# Minibinder variants against ribosomal protein uL13

The target was bacterial large ribosomal subunit protein uL13.

Target sequence: MMKTLFAKKTDVVKKWHLIDADGMIVGRLATKVADILRGKNKPIFTPHVDTGDFVVIVNAGKVRFTGNKLEKKAYYHHSGYPGGIKKETAKDLMKSSPETIIMSAVRGMLPKNKLGREQFKKLKVYRGAEHPHNAQSPETLNLNQNKES

Starting binder: GELEEQEEYLLDMLAMIIRLDRAGVDQDIIDELYARFWRIYLDFEELVEESGDDEDAEEIMEEIRREAERLAEILEELLSQ

Predicted starting complex, target first:
Amino acid sequence: MMKTLFAKKTDVVKKWHLIDADGMIVGRLATKVADILRGKNKPIFTPHVDTGDFVVIVNAGKVRFTGNKLEKKAYYHHSGYPGGIKKETAKDLMKSSPETIIMSAVRGMLPKNKLGREQFKKLKVYRGAEHPHNAQSPETLNLNQNKES
Amino acid sequence: GELEEQEEYLLDMLAMIIRLDRAGVDQDIIDELYARFWRIYLDFEELVEESGDDEDAEEIMEEIRREAERLAEILEELLSQ
């Protein structure tokens, strides 16, 4: 077989993944993203590189908190929401800052040390469909959670 | 209902943590709060996906409730400063 290829092998460079958050359940999404950032899905021939890939998440504003089972049961529940406090609800926060919600979830699933902080820096989250990373040619990754969106 | 009310309670705590984050509370504290919250919420999310089929569901919910109360106490202390 051929001589060892250095620096020119695409499998030694960090990949960029593009994930569409539309219709995905936030906890499950964050778990899979954390695994990618940590490098748990990488081929064994890159263990001494010891860094995961970059992840770009788009459509963060369309991520969901719950699965279908809770939504089906919602019409059985008639609990009165307590009256009138001027408090930002999670629904309001999802509307105003969905990026923060996803980032907080991934951050909570990474190690709380120097390595985890470096892994977290590889996450980019955007509310809409646009992102500024075309130069990195991120490849679309289907996380198999979009069955119901 | 109980599940919907529990989710709303949990998500209101997330909103409080984000508010503390925006207010400039020390980042190590905020990261710990996020880690505690999301561990609880993942357990809740898993319970919702399996509710009605798991004989341990009530025990799991009680554990979730207990951990949420601990987190709420921490948040109350921080918000009172």

All structures and binding outcomes here were predicted by a model, not measured.

## Helices 1 and 2

The first mutant combined E7R, D31E, E45N and D53Y. In helix 1, E7 had packed against target T66 and L70. In helix 2, D31 had paired with target R107, and E45 had hydrogen-bonded to the backbone of target G27 and R28. Loop residue D53 had no lasting contact.

Predicted engagement was severely impaired, so the start remained the incumbent. No reliable placement emerged, leaving the responsible mutation unidentified.

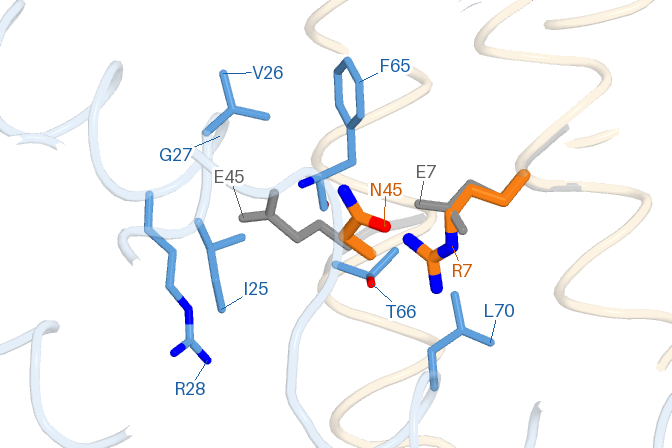
E45N and E7R laid onto the starting pose near target G27, R28, T66 and L70, with old side chains gray, new ones orange and target residues blue. Throughout, dashed lines are the polar contacts of just the one model drawn; the text follows the consensus of the predictions, so the two can differ.

Next came D12T in helix 1 and V48A in helix 2. D12 had grazed target T89 and A90, while V48 had rested on target L70.

The pair yielded a tighter predicted binder and was carried forward. In a shifted pose, T12 met target Y81 and I85, A48 met target T66, and binder E32 gained a salt bridge to target K112. Threonine plausibly suited its nonpolar neighbors better than aspartate would, though neither mutation was tested alone.

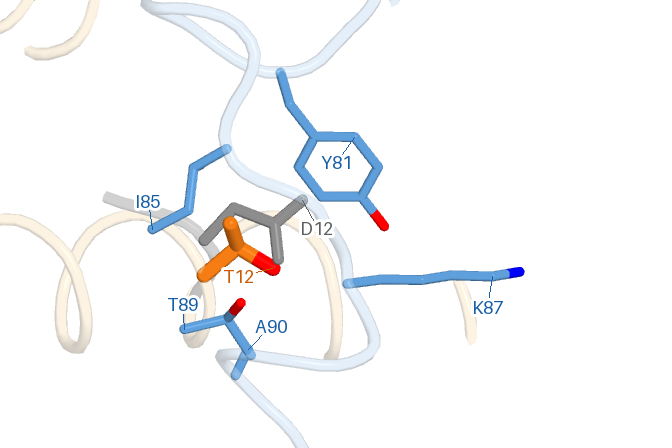
D12T with target Y81, I85, T89 and A90.

## The N-terminal strand and helix 1

E4R changed a strand residue with no regular partner. It came with Y9Q in helix 1, where tyrosine had contacted target H78 and Y81 and hydrogen-bonded to the backbone of target G80.

All told, this mutant was modelled to bind far more weakly and was dropped. The pose moved, with R4 against target Y75 and Q9 only brushing target S79. Either the lost aromatic packing or the reversed charge could have been responsible.

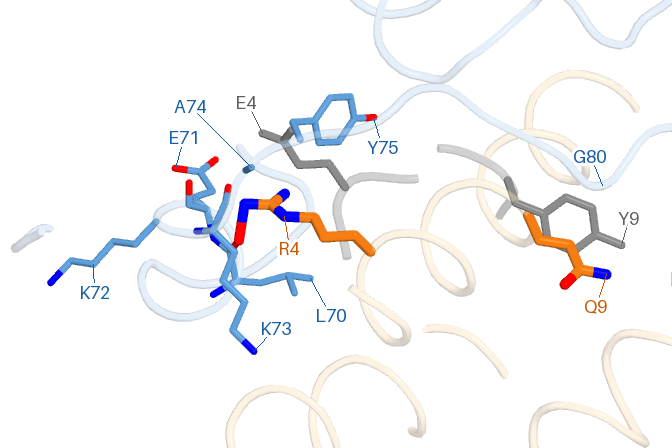
E4R and Y9Q with target K72, K73, Y75 and G80.

E4K was paired with R19K in helix 1. Neither original residue had touched the target consistently.

The prediction was that they greatly weakened binding, and the incumbent stayed. K4 reached target A74 and K19 remained free, which explained little. Both mutants with a cation at position 4 fared badly, however, suggesting repulsion from target K72 and K73.

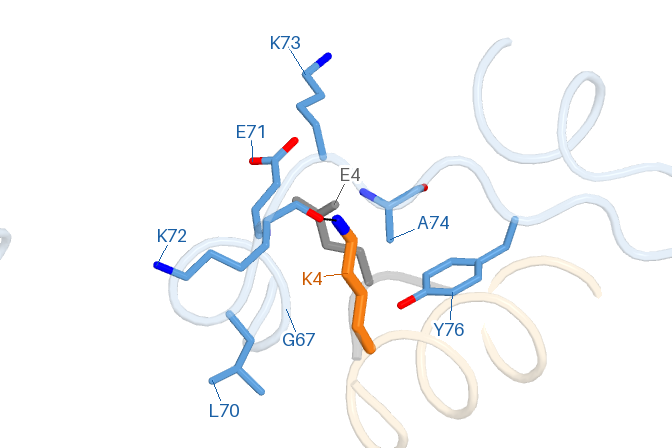
E4K with target K72, K73 and A74.

## Along helix 2

I30M altered a single helix 2 residue that had only skimmed target R107.

Against the target, this mutant was predicted to outperform the incumbent and replaced it. M30 was just as peripheral, although binder E7 regained its packing with target L70. The local contacts did not explain the gain.

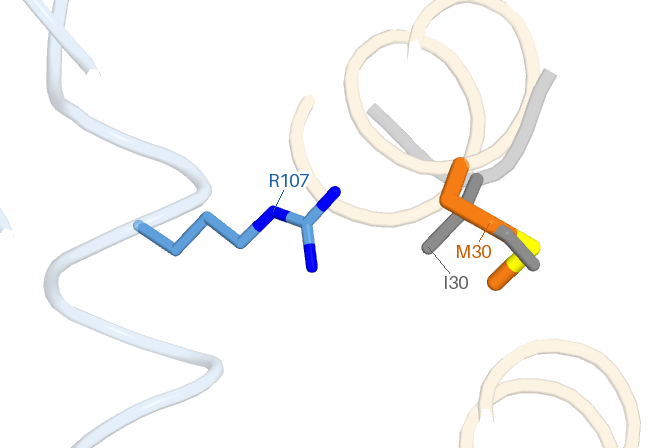
I30M beside target R107.

The next mutant carried E7N, A35S, Y41L and E49I. E7 had lain against target T66 and L70, and A35 near target G108 and K112. Y41 had packed with target F65 and hydrogen-bonded to its backbone. E49 had contacted target I25 and R28 and bonded to the backbone of target G67.

The computed verdict was neutral, and nothing was kept. N7 hydrogen-bonded to target T66, L41 still met target F65, and S35 and I49 made only glancing contacts. New packing of binder L3 along target E71 to K73 may have offset the lost bonds.

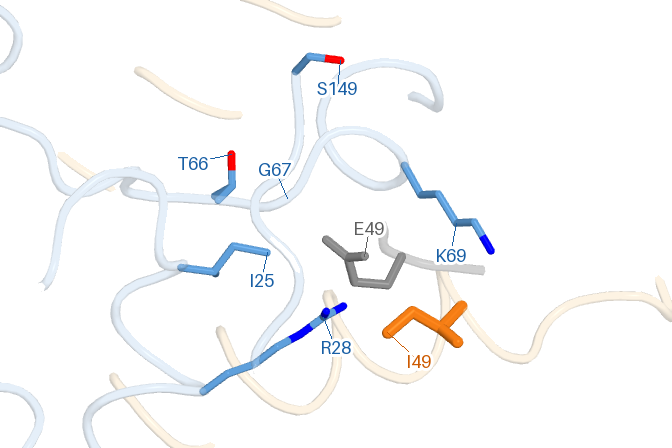
E49I with target I25, R28, G67 and K69.

Y34N replaced a helix 2 ring that had lain across target S104 and R107. Alongside it, S51W changed a loop residue at the fringe of target K69.

With these mutations, expected engagement fell sharply, and both were discarded. N34 hydrogen-bonded to target S104, W51 found no partner, and binder D21 and Q27 lost hold of target R107. The ring may have helped position that arginine for its polar partners.

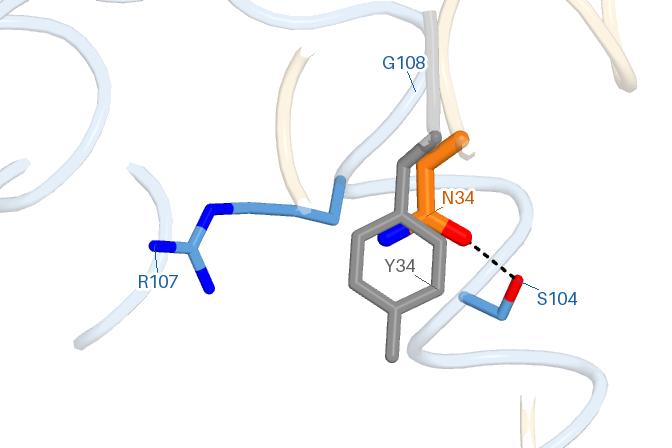
Y34N with target S104, R107 and G108.

M30I restored isoleucine beside target R107, while Y41F removed the hydroxyl that had bonded to the backbone of target F65.

Together they yielded a much looser predicted binder, which was set aside. The pose shifted, F41 contacted target F65 and T66, and I30 stayed marginal. Undoing I30M probably contributed. The hydroxyl's role was less certain, since the Y41L mutant had held level without it.

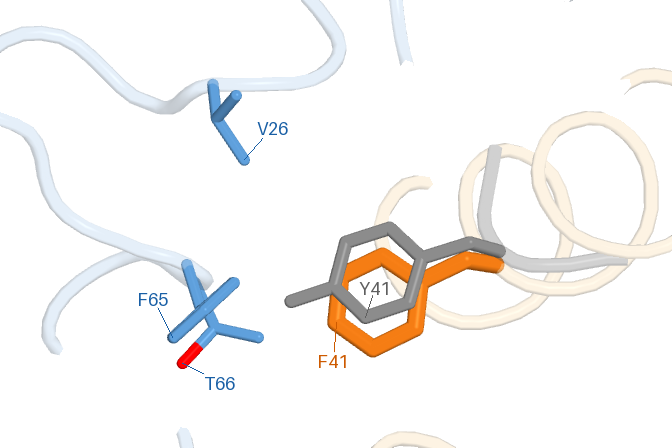
Y41F with target V26, F65 and T66.

## Helix 3 and the central contacts

A57G changed a helix 3 residue that made no sustained target contact.

Overall, the mutant bound no differently in the model and was not adopted. G57 was equally uninvolved. Binder E4 and E7 slipped off target L70, suggesting that this packing was dispensable.

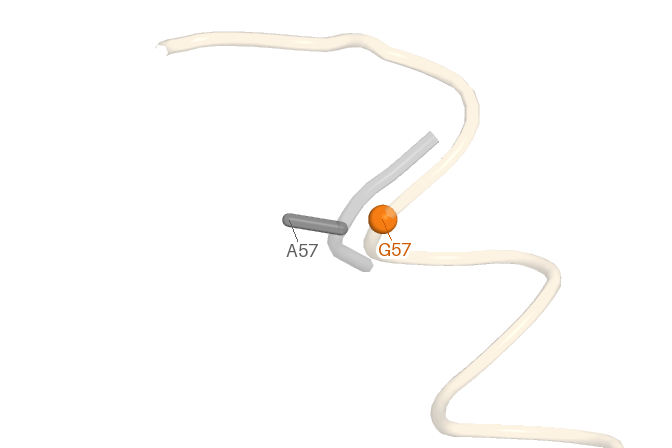
A57G, with no target residue close enough to draw.

I18L in helix 1 came with D31E, Y41N and L42F in helix 2. I18 had touched target L93 and T100, and D31 had formed salt bridges with target R107 and R117. Y41 had engaged target F65, and L42 had sat against target G27 and M109.

The model suggested weaker binding, so the incumbent stood. In a shifted pose, L18 kept its partners, but E31 lost the bridge to target R107. N41 scarcely reached target F65, and F42 left target M109. Poorer charge pairing or poorer nonpolar fit could each have contributed.

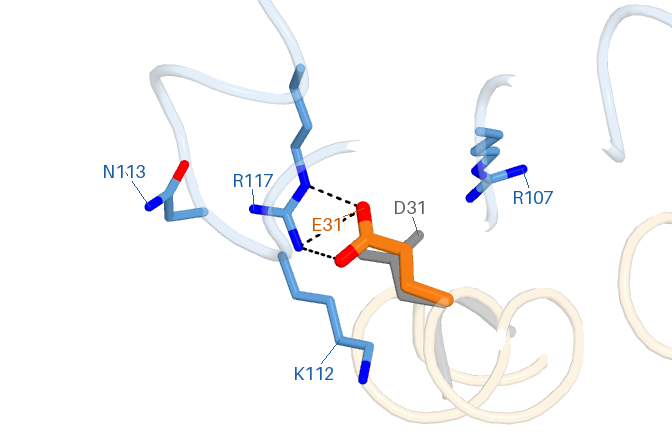
D31E with target R107, K112 and R117.

G52P changed a loop residue with no target partner, and L79M a helix 3 residue lightly touching target P82 and G83.

The mutant was predicted to perform on par with the incumbent, which was retained. Neither new side chain held a contact, consistent with both positions lying outside the main interface.

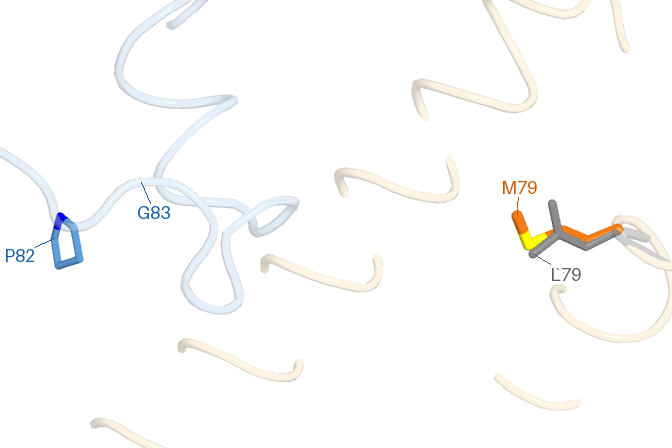
L79M near target P82 and G83.

## The N-terminus and neighboring helix faces

E5L and E8L removed charges from the strand and helix 1. E5 had brushed target K73 and Y76, and E8 had leaned on target K87.

For this pair, the predicted verdict was neutral, and neither was kept. L5 had no stable contact, while L8 lay against target Y81, perhaps trading one modest contact for another.

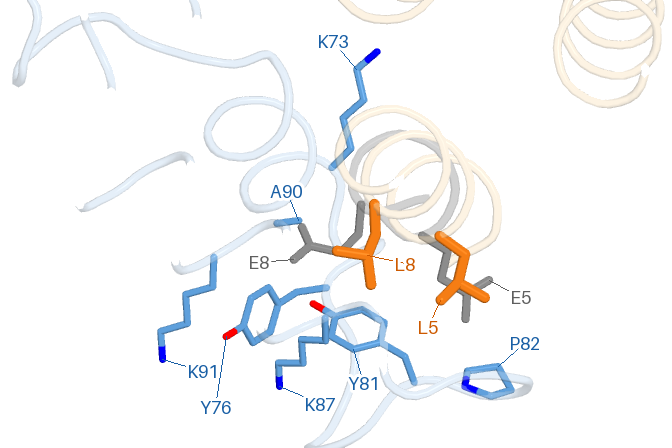
E8L and E5L with target K73, Y76, Y81 and K87.

Another mutant combined L3Y, Q6M, Y41V and I60V. Strand residue L3 had grazed target L70, and Y41 had held target F65. Q6 in helix 1 and I60 in helix 3 had no steady partners.

Once the binder took these on, predicted engagement was enhanced, making this the incumbent. Y3 packed against target Y76. M6 settled among target L70, K73 and Y75, forming a backbone hydrogen bond with that lysine. V41 and V60 had no persistent contacts.

The backbones of binder E2 and E4 also paired with target H77 and Y75, respectively, as neighboring strands do in a sheet. This pairing, supported by the new nonpolar packing, plausibly outweighed the loss of Y41, though no single mutation could be credited.

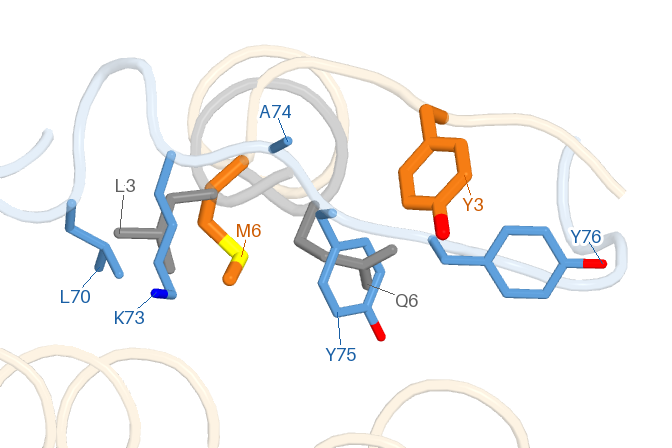
Q6M and L3Y with target L70, K73, Y75 and Y76.

G1S changed the terminal residue, which had hovered by target Y76 to H78. Its companion L42I reshaped the helix 2 side chain resting on target G27 and M109.

These yielded a looser predicted binder and were dropped. S1 had no firm contact, I42 kept only target M109, and the pose shifted, undoing the E2 and E4 backbone pairing. Together with the L42F mutant, this hinted that leucine's shape mattered, although neither substitution was isolated.

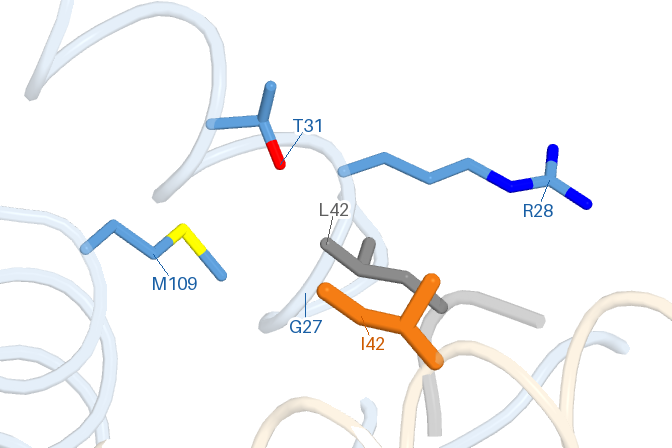
L42I with target G27, R28, T31 and M109.

Y3L, Q27E, M30I and E69R came together. Y3 had packed with target Y76, and E69 in helix 3 with target H77. In helix 2, Q27 had hydrogen-bonded to target R107, which M30 had grazed.

On balance, modelled binding was weaker, and the incumbent held. L3 moved to target Y75, E27 formed a salt bridge with target R117, I30 stayed peripheral and R69 lost contact. The new bridge apparently could not offset the disturbed strand packing, the loss of M30, or both.

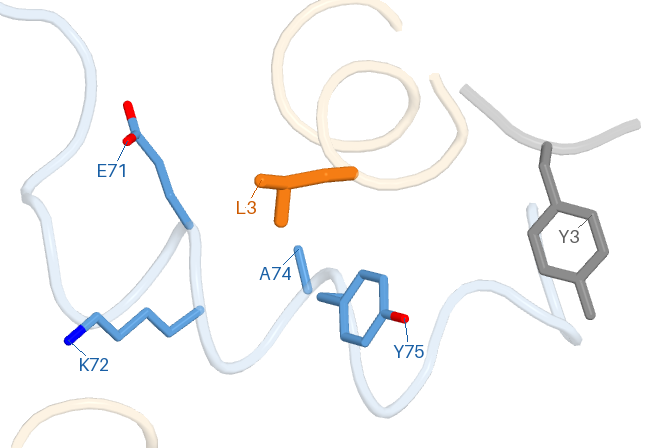
Y3L near target K72, A74 and Y75, with the old binder laid onto the new pose.

E7L replaced a helix 1 glutamate that had hydrogen-bonded to target T66 and packed against target F65 and E71. It had also shared a backbone bond with target E71, despite their like charges.

The model indicated that this weakened binding, so E7 stayed. L7 contacted target F65, T66 and L70 without those hydrogen bonds, and the E2 and E4 backbone pairing disappeared. Polar anchoring seemed to matter more than relieving repulsion, which also fitted the earlier neutral mutant containing E7N.

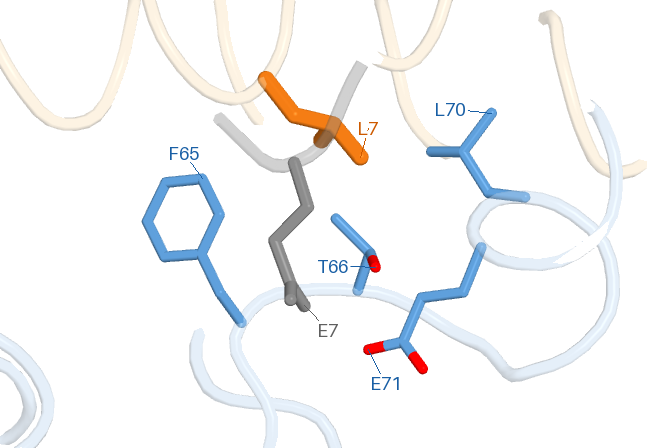
E7L with target F65, T66, L70 and E71.

## The whole interface

The best design carried L3Y, Q6M, D12T, I30M, Y41V, V48A and I60V, and its predicted binding ranked far above the start.

Final binder: GEYEEMEEYLLTMLAMIIRLDRAGVDQDIMDELYARFWRIVLDFEELAEESGDDEDAEEVMEEIRREAERLAEILEELLSQ

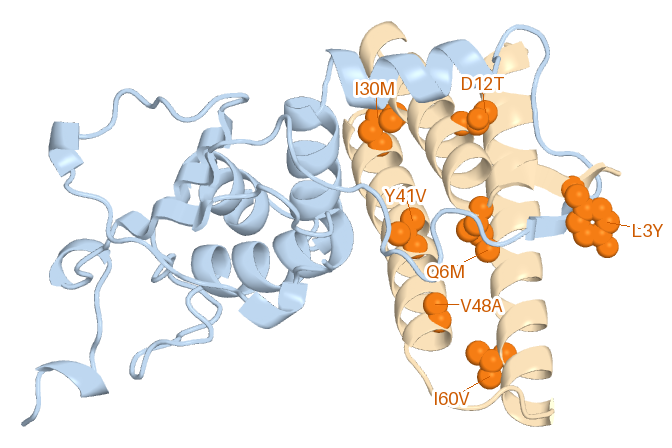
The final complex, with the target pale blue, the binder pale orange and side chains differing from the start as orange spheres.

The predictions favored an N-terminal strand paired with target Y75 to H77, supported by aromatic Y3, nonpolar M6 and a hydrogen-bonding side chain at position 7. Aromatic Y9 and small, neutral T12 covered target Y81.

In the center, the favored design placed nonpolar L11, L14, I18, W38 and L42 against a patch including target F65, L93, I101 and M109. Aromatic Y34 and acidic D21, D28, D31 and E32 met the basic cluster of target R107, K112 and R117. Several of these binder positions were never varied. Methionine was preferred over isoleucine at position 30 for unclear reasons, while position 41 depended on context.

The predictions argued against leucine at position 7. Less directly, because other mutations came along, they also disfavored positive charge at 4, small polar replacements for Y9 or Y34, glutamate at 31, and phenylalanine or isoleucine at 42.